# Fitting a minibinder to a heme-binding protein

Our target is a heme-binding protein: MTERQPYRVVARHPGFELRRYPPHLVAEVRVHGSFESAANEAFRPLARYLSGANRSRRAVSVTSPAGEESAGSERIAMTAPVLQEEGDRPGSWLVQFVMPAGFTPATLPEPKDPLVTTREVPGQLAAAMRFSGRWTARAFERRATALGRAVTAAGLRPTDAVRYARFDPPWKPWFLRRNEVVLPVAE

Our starting design is a 64-residue helical minibinder: DDDDDRDNARLRARAWDLLERFSDRQALKGPAGVELARKAFFLFFKSQDNPDAIRRLIAEVERQ

Predicted structure:
Amino acid sequence: MTERQPYRVVARHPGFELRRYPPHLVAEVRVHGSFESAANEAFRPLARYLSGANRSRRAVSVTSPAGEESAGSERIAMTAPVLQEEGDRPGSWLVQFVMPAGFTPATLPEPKDPLVTTREVPGQLAAAMRFSGRWTARAFERRATALGRAVTAAGLRPTDAVRYARFDPPWKPWFLRRNEVVLPVAE
Amino acid sequence: DDDDDRDNARLRARAWDLLERFSDRQALKGPAGVELARKAFFLFFKSQDNPDAIRRLIAEVERQ
């Protein structure tokens, strides 16, 4: 994993960084199950999307004397972090891969798998708390609670649900992992 | 939505849990252990639609 989701640190507070995230694109899958299993279950359809289960929009610019052609497929680089947030009901999770910053809505390949969707996430101000450790619901939930309290104590107002960020592969030793909870706040 | 899909998801979850514990043990052996864990996870990701392959992976990891 080489590219990380860009952001600018605008302030440091007790317990978190305040960051400005630019608009970005995600590829997203809804999965059902435990917090712990969600990223695992989502990985295959998302990884397939990155590795060619898509229709490239860049190939549409290739001139063809016979007329319009379907776009070919494109390899898309993996980035960090992998994001997870609650879905629309208990036991439902959204898992997202952040697309490399060079893509735009016009250039991002269309998924072939109906389970995979893409969307643009608007630029946002957000509080982020970094921590290390295993990927358990308890560890992330404790940090999300602590972040919510710190954000409120700083006089900031949450505007959306917390998201959970995993920066490392599952074979990275748990004590070396970078994990985050990220909570969007009002401008 | 049948019992086979739920059984396969449970099998994948069990394999994942086992692989995490395996990876923790291997990491204590240094970079070679991390590489072995990476290969085991890579095999798991390639095998997710094949329950027999996952069962074989579980058995192999348990012998380690």
């Amino acid at each position: 994993m080489t590219e990380r989701q860009p952001y600018r640190v605008v302030a440091r507070h007790p317990g978190f960084e305040l960051r400005r995230y630019p608009p970005h694109l995600v590829a997203e899958v809804r999965v059902h199950g435990s917090f712990e299993s969600a990223a695992n279950e989502a990985f295959r359809p998302l990884a397939r999307y990155l590795s060619g289960a898509n229709r490239s929009r860049r190939a549409v610019s290739v001139t063809s004397p016979a007329g319009e052609e379907s776009a070919g497929s494109e390899r898309i680089a993996m980035t960090a972090p992998v994001l997870q947030e609650e879905g629309d009901r208990p036991g439902s999770w959204l898992v997202q891969f952040v697309m490399p910053a060079g893509f735009t809505p016009a250039t991002l390949p269309e998924p072939k798998d109906p389970l995979v969707t893409t969307r643009e996430v608007p630029g946002q101000l957000a509080a982020a708390m970094r921590f290390s450790g295993r990927w358990t619901a308890r560890a992330f939930e404790r940090r999300a609670t602590a972040l919510g309290r710190a954000v409120t104590a700083a006089g900031l107002r949450p505007t959306d649900a917390v998201r959970y960020a995993r920066f490392d592969p599952p074979w990275k030793p748990w004590f070396l992992r970078r994990n985050e909870v990220v909570l969007p706040v009002a401008e | 939505d049948d019992d086979d899909d739920r059984d396969n998801a449970r099998l994948r979850a069990r394999a994942w849990d086992l692989l995490e514990r395996f990876s923790d043990r291997q990491a204590l052996k240094g970079p070679a252990g991390v590489e072995l864990a990476r290969k085991a996870f890579f095999l798991f990701f390639k095998s997710q639609d094949n329950p027999d392959a996952i069962r074989r992976l579980i058995a192999e990891v348990e012998r380690q």

The site on the target combines Asn40, Phe43, Arg44, Arg48 and Trp174, in helices, with Arg134, Pro170, Trp171 and Pro173, in loops. Every structure and outcome here comes from computation, not measurement.

## 1. Trp16 to Gln

We begin in the binder's first helix, where Trp16 rests against the target's Asn40 and Pro170. With Gln there, much of the predicted affinity is lost. The variant finds no reliable pose, probably because a small polar amide cannot replace a broad ring.

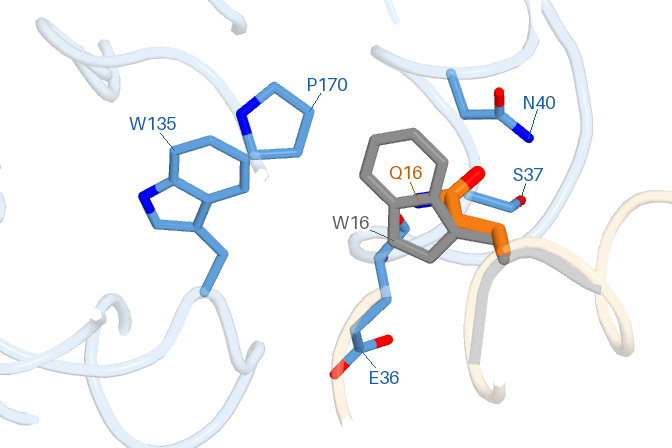
Trp16 to Gln, overlaid on the earlier pose near target Asn40 and Pro170, with the old side chain gray, the new orange and target residues blue. Here and below, any dashes link polar atoms that lie close in one sampled model; the description keeps to bonds found in a majority of the models.

## 2. Ser23 to Lys

Further along that helix, Ser23 just grazes the target's Pro170 and Trp171. Introducing Lys sharply lowers predicted affinity. No convincing pose remains, and a long, charged side chain may simply not fit beside those rings.

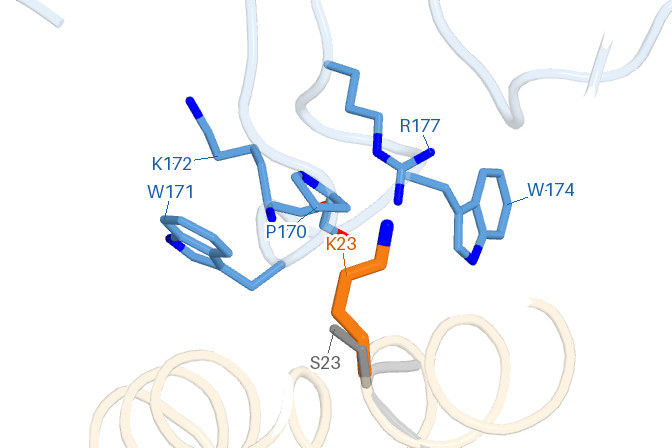
Ser23 to Lys, overlaid on the earlier pose near target Pro170, Trp171 and Lys172.

## 3. Trp16 to Val and Asp49 to Gln

Here Trp16, against the target's Asn40 and Pro170, becomes Val. The binder's loop residue Asp49, which forms salt bridges with target Arg44 and Arg48, becomes Gln. The effect on the modelled hold? Much looser, with no dependable pose. Either change could be responsible, but Val, like Gln earlier, offers far less surface than Trp.

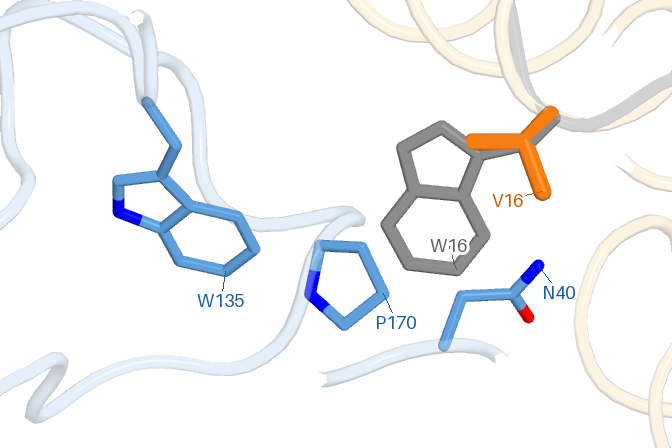
Trp16 to Val, overlaid on the earlier pose near target Asn40, Trp135 and Pro170.

## 4. Glu20 to Ile and Ser23 to Glu

Both first-helix residues make only glancing contact, Glu20 with the target's Trp135 and Ser23 with its Pro170 and Trp171. This variant's predicted affinity drops steeply, and its placement is uncertain. Position 23 has now fared badly with either charge, which suggests a problem of size, although Ile20 may share the blame.

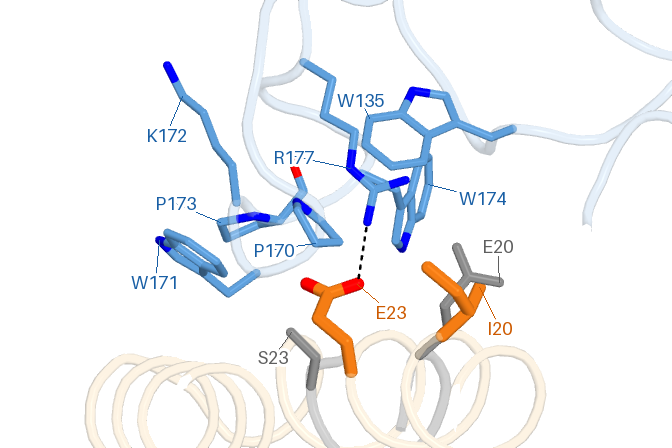
Glu20 to Ile and Ser23 to Glu, near target Trp135, Pro170 and Trp171.

## 5. Phe45 to Leu and Gln48 to His

Phe45, in the binder's second helix, meets the target's Phe43, while Gln48, in the following loop, lies against target Arg44. The variant is predicted to engage less strongly than the best design so far, still our starting sequence. Its pose is unresolved. Losing the aromatic pairing could matter, but so could the stiffer His.

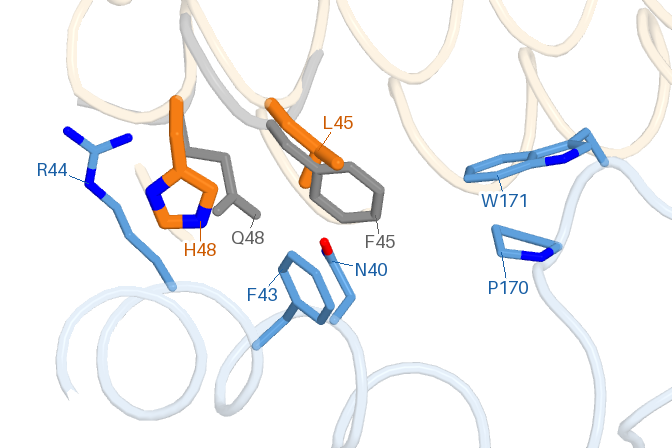
Phe45 to Leu and Gln48 to His, near target Phe43 and Arg44.

## 6. Phe42 to Val and Glu62 to Arg

Neither Phe42, in the second helix, nor Glu62, in the third, touches the target consistently. The predicted outcome for engagement is an improvement, so we carry both changes forward. The new residues make no lasting contact either, but the binder's Gln48 gains a hydrogen bond to the backbone of target Asn40. The benefit may be indirect, and we cannot assign it to either change.

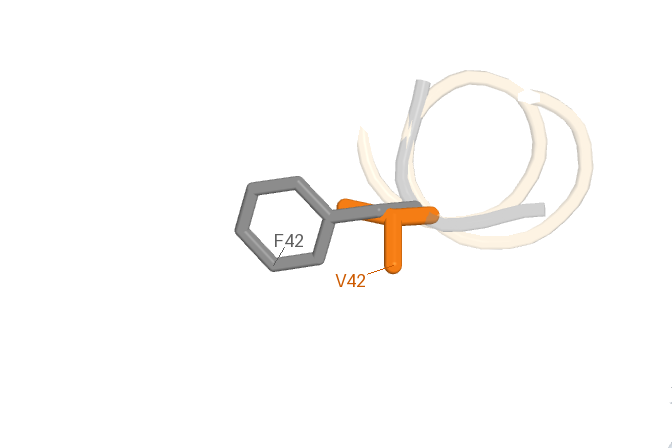
Phe42 to Val, with no target residue close enough to draw.

## 7. Ala27 to Pro

In the first helix, Ala27 sits against the target's Pro173. As a result of the change to Pro, predicted affinity falls a long way, and no trustworthy pose emerges. Proline lacks the backbone hydrogen that helices use for bonding, so it probably distorts this contact point.

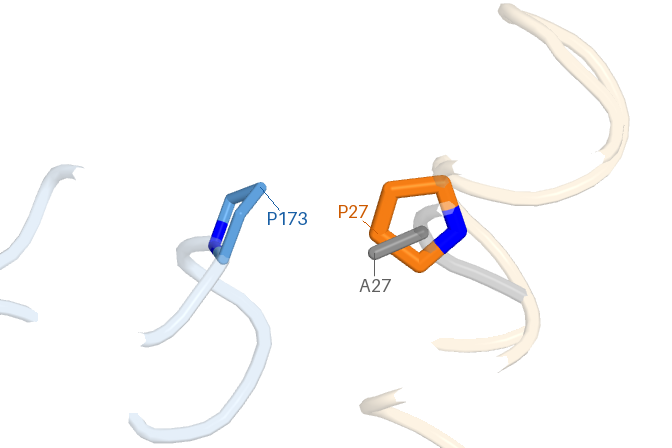
Ala27 to Pro, overlaid on the earlier pose beside target Pro173.

## 8. Phe45 to Tyr and Asp49 to Leu

By now the binder's Phe45 touches target Phe43 and Pro170, while its Asp49 leans on target Arg44 and forms a salt bridge with it. Introducing Tyr and Leu greatly lowers predicted affinity, leaving the pose in doubt. Tyr adds a hydroxyl to a nonpolar contact and Leu removes a complementary charge, so either might be costly.

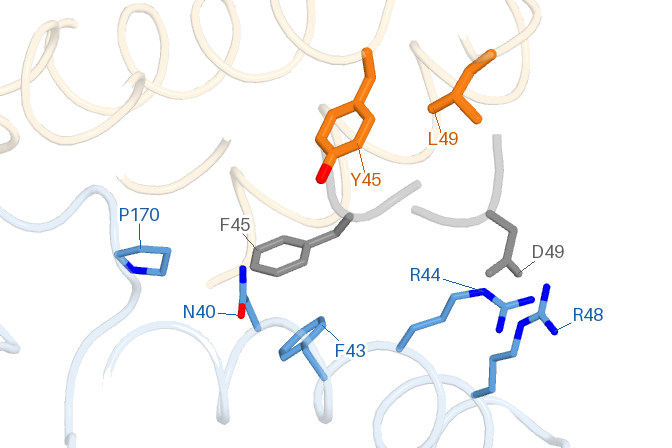
Phe45 to Tyr and Asp49 to Leu, overlaid on the earlier pose near target Phe43, Arg44 and Arg48.

## 9. Phe45 to Met and Gln48 to Tyr

Phe45, against target Phe43 and Pro170, now becomes Met. Gln48, which contacts target Arg44 and hydrogen-bonds to the backbone of target Asn40, becomes Tyr. The expected hold is far looser, with no settled pose. Leu, Tyr and Met at 45 have all accompanied losses, hinting that Phe fits particularly well, though each came with a second change.

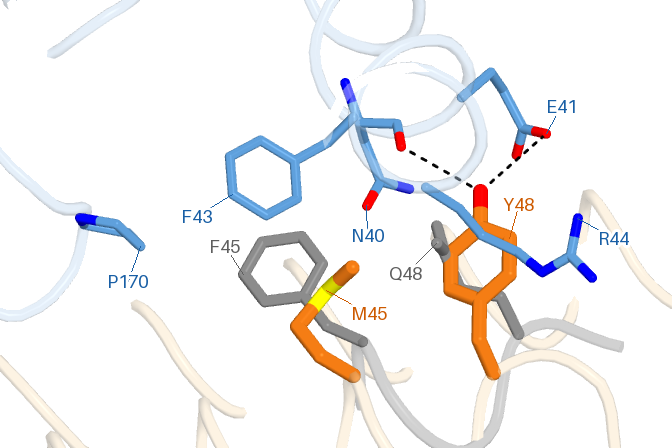
Phe45 to Met and Gln48 to Tyr, near target Asn40, Phe43 and Arg44.

## 10. Asp24 to Glu

Asp24, in the first helix, forms a salt bridge with the target's Arg134. The Glu variant's predicted affinity is roughly maintained, and we stay with Asp. Glu keeps the bridge and reaches target Trp174, while the binder's Gln48 loses its backbone hydrogen bond. Apparently either acid can serve this arginine.

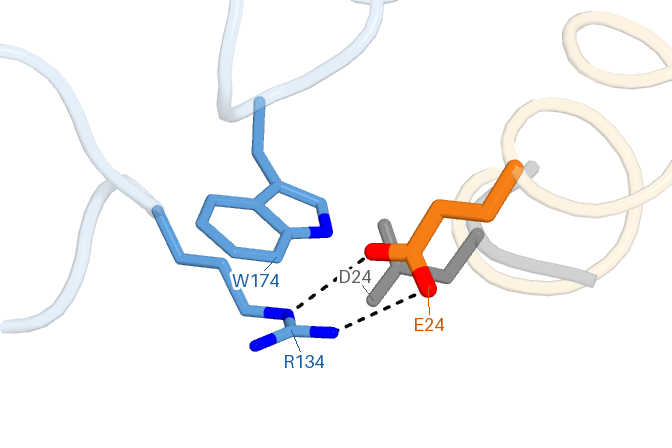
Asp24 to Glu, beside target Arg134 and Trp174.

## 11. Phe41 to Trp

In the second helix, Phe41 lies against the target's Pro170 and Trp171. The Trp variant is predicted to engage more strongly than the best design so far, and takes its place.

Trp41 keeps the same partners, and its larger ring plausibly covers them better. The gain comes even though binder Trp16 leaves target Pro170, Gln48 loses its hydrogen bond, and Asp49 stops packing against target Arg44.

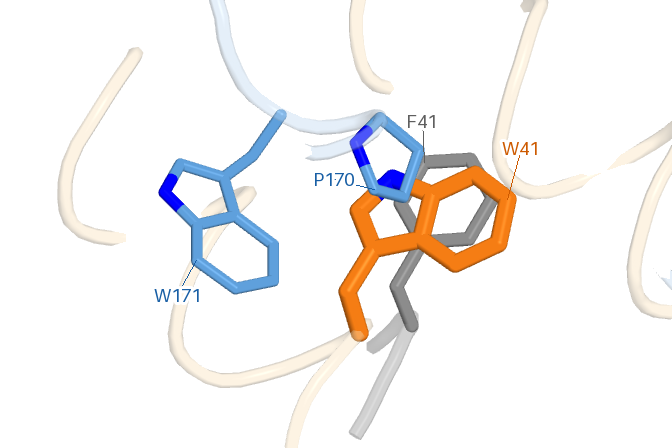
Phe41 to Trp, beside target Pro170 and Trp171.

## 12. Asp5 to Glu and Leu36 to Lys

Asp5, early in the first helix, and Leu36, in the second, have no regular partner on the target. For predicted engagement, the outcome is a gain, and we keep both changes.

Glu5 forms a salt bridge with target Arg44, presumably thanks to its longer reach. Lys36 makes no steady contact, while the binder's Val42 now meets target Trp171. The bridge is an appealing explanation, but neither change is tested alone.

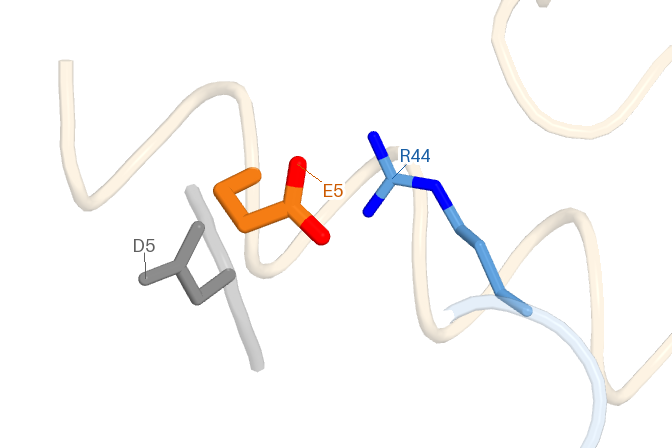
Asp5 to Glu, beside target Arg44.

## 13. Asn8 to Asp and Lys39 to Arg

Asn8, in the first helix, and Lys39, in the second, have no lasting hold on the target. With these changes, predicted affinity is neither clearly gained nor lost, so we adopt neither. The replacements also stay out of contact, which probably explains why.

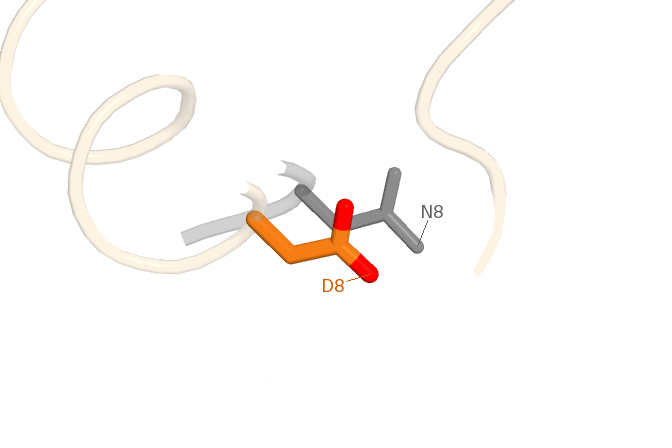
Asn8 to Asp, with no target residue within drawing range.

## 14. Asn8 to Asp

Now we change only Asn8, which has no steady target partner. Introducing Asp keeps predicted affinity about level, and Asn stays. Asp8 finds no partner either, suggesting that extra negative charge does little unless it reaches a positive group.

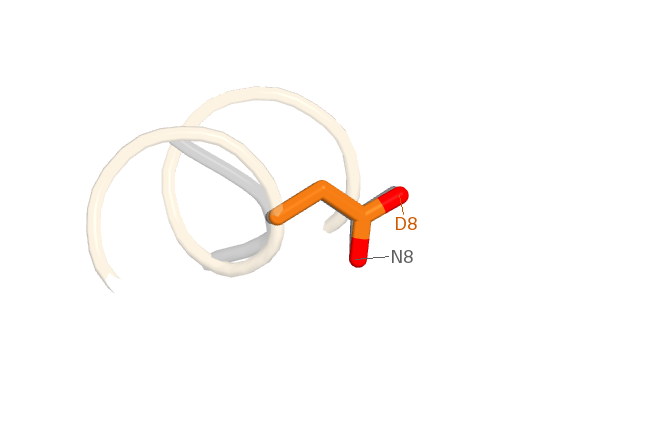
Asn8 to Asp, again with no target residue near enough to show.

## 15. Asp3 to Glu

Asp3, near the binder's amino terminus, makes no consistent target contact. The effect of Glu on the modelled hold? Neither appreciably tighter nor looser, so we retain Asp. Unlike at position 5, the longer acid gains no salt bridge.

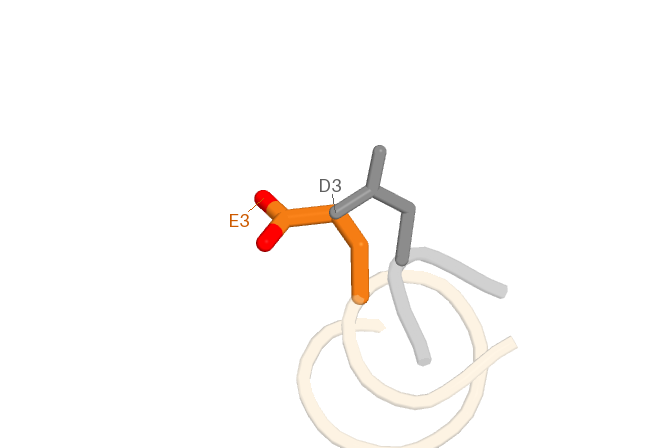
Asp3 to Glu, with no target residue close enough to draw.

## 16. Leu43 to Arg and Ile54 to Leu

The binder's Leu43, in the second helix, and Ile54, in the third, both lack steady target contacts. This variant's predicted affinity decreases sharply. The new residues do not engage the target either, yet the pose shifts and binder Val42 loses target Trp171. Perhaps the changes disturb packing between the binder's own helices, though the contacts cannot tell us.

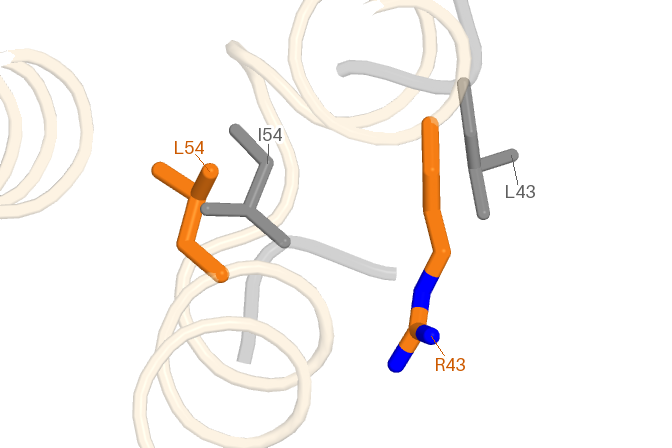
Leu43 to Arg and Ile54 to Leu, with no target residue within drawing range.

## What this target wants

The best design overall is variant 12, carrying Asp5 to Glu, Leu36 to Lys, Phe41 to Trp, Phe42 to Val and Glu62 to Arg. It is predicted to bind far better than the start, with a confidently modelled interface.

Here is its sequence: DDDDERDNARLRARAWDLLERFSDRQALKGPAGVEKARKAWVLFFKSQDNPDAIRRLIAEVRRQ

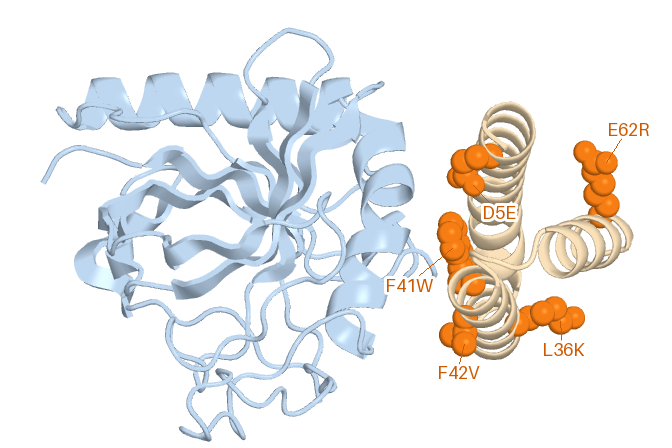
The final complex, with the target pale blue, the binder pale orange and the changed side chains as orange spheres.

The predictions favor an aromatic center. The binder's Trp41 covers target Pro170 and Trp171, its Phe45 touches those rings and target Phe43, and its Trp16 rests on target Asn40. Around them, binder Arg38 and Val42 meet target Trp171, Ala27 and Val34 meet target Pro173, and Gln48 meets target Phe43 and Arg44.

They also favor acids within reach of the target's arginines: Glu5 for Arg44, Asp or Glu at 24 for Arg134, and Asp49 for Arg44 and Arg48. The binder's Arg12 also lies against target Arg44 despite their like charges, a pairing no variant tests.

In the binder, they argue against shrinking Trp16, putting a long charged residue at 23, or placing proline at 27. With less certainty, since the changes came in pairs, they favor preserving Phe45, Gln48 and Asp49, along with Leu43 and Ile54, which may support the interface without touching the target.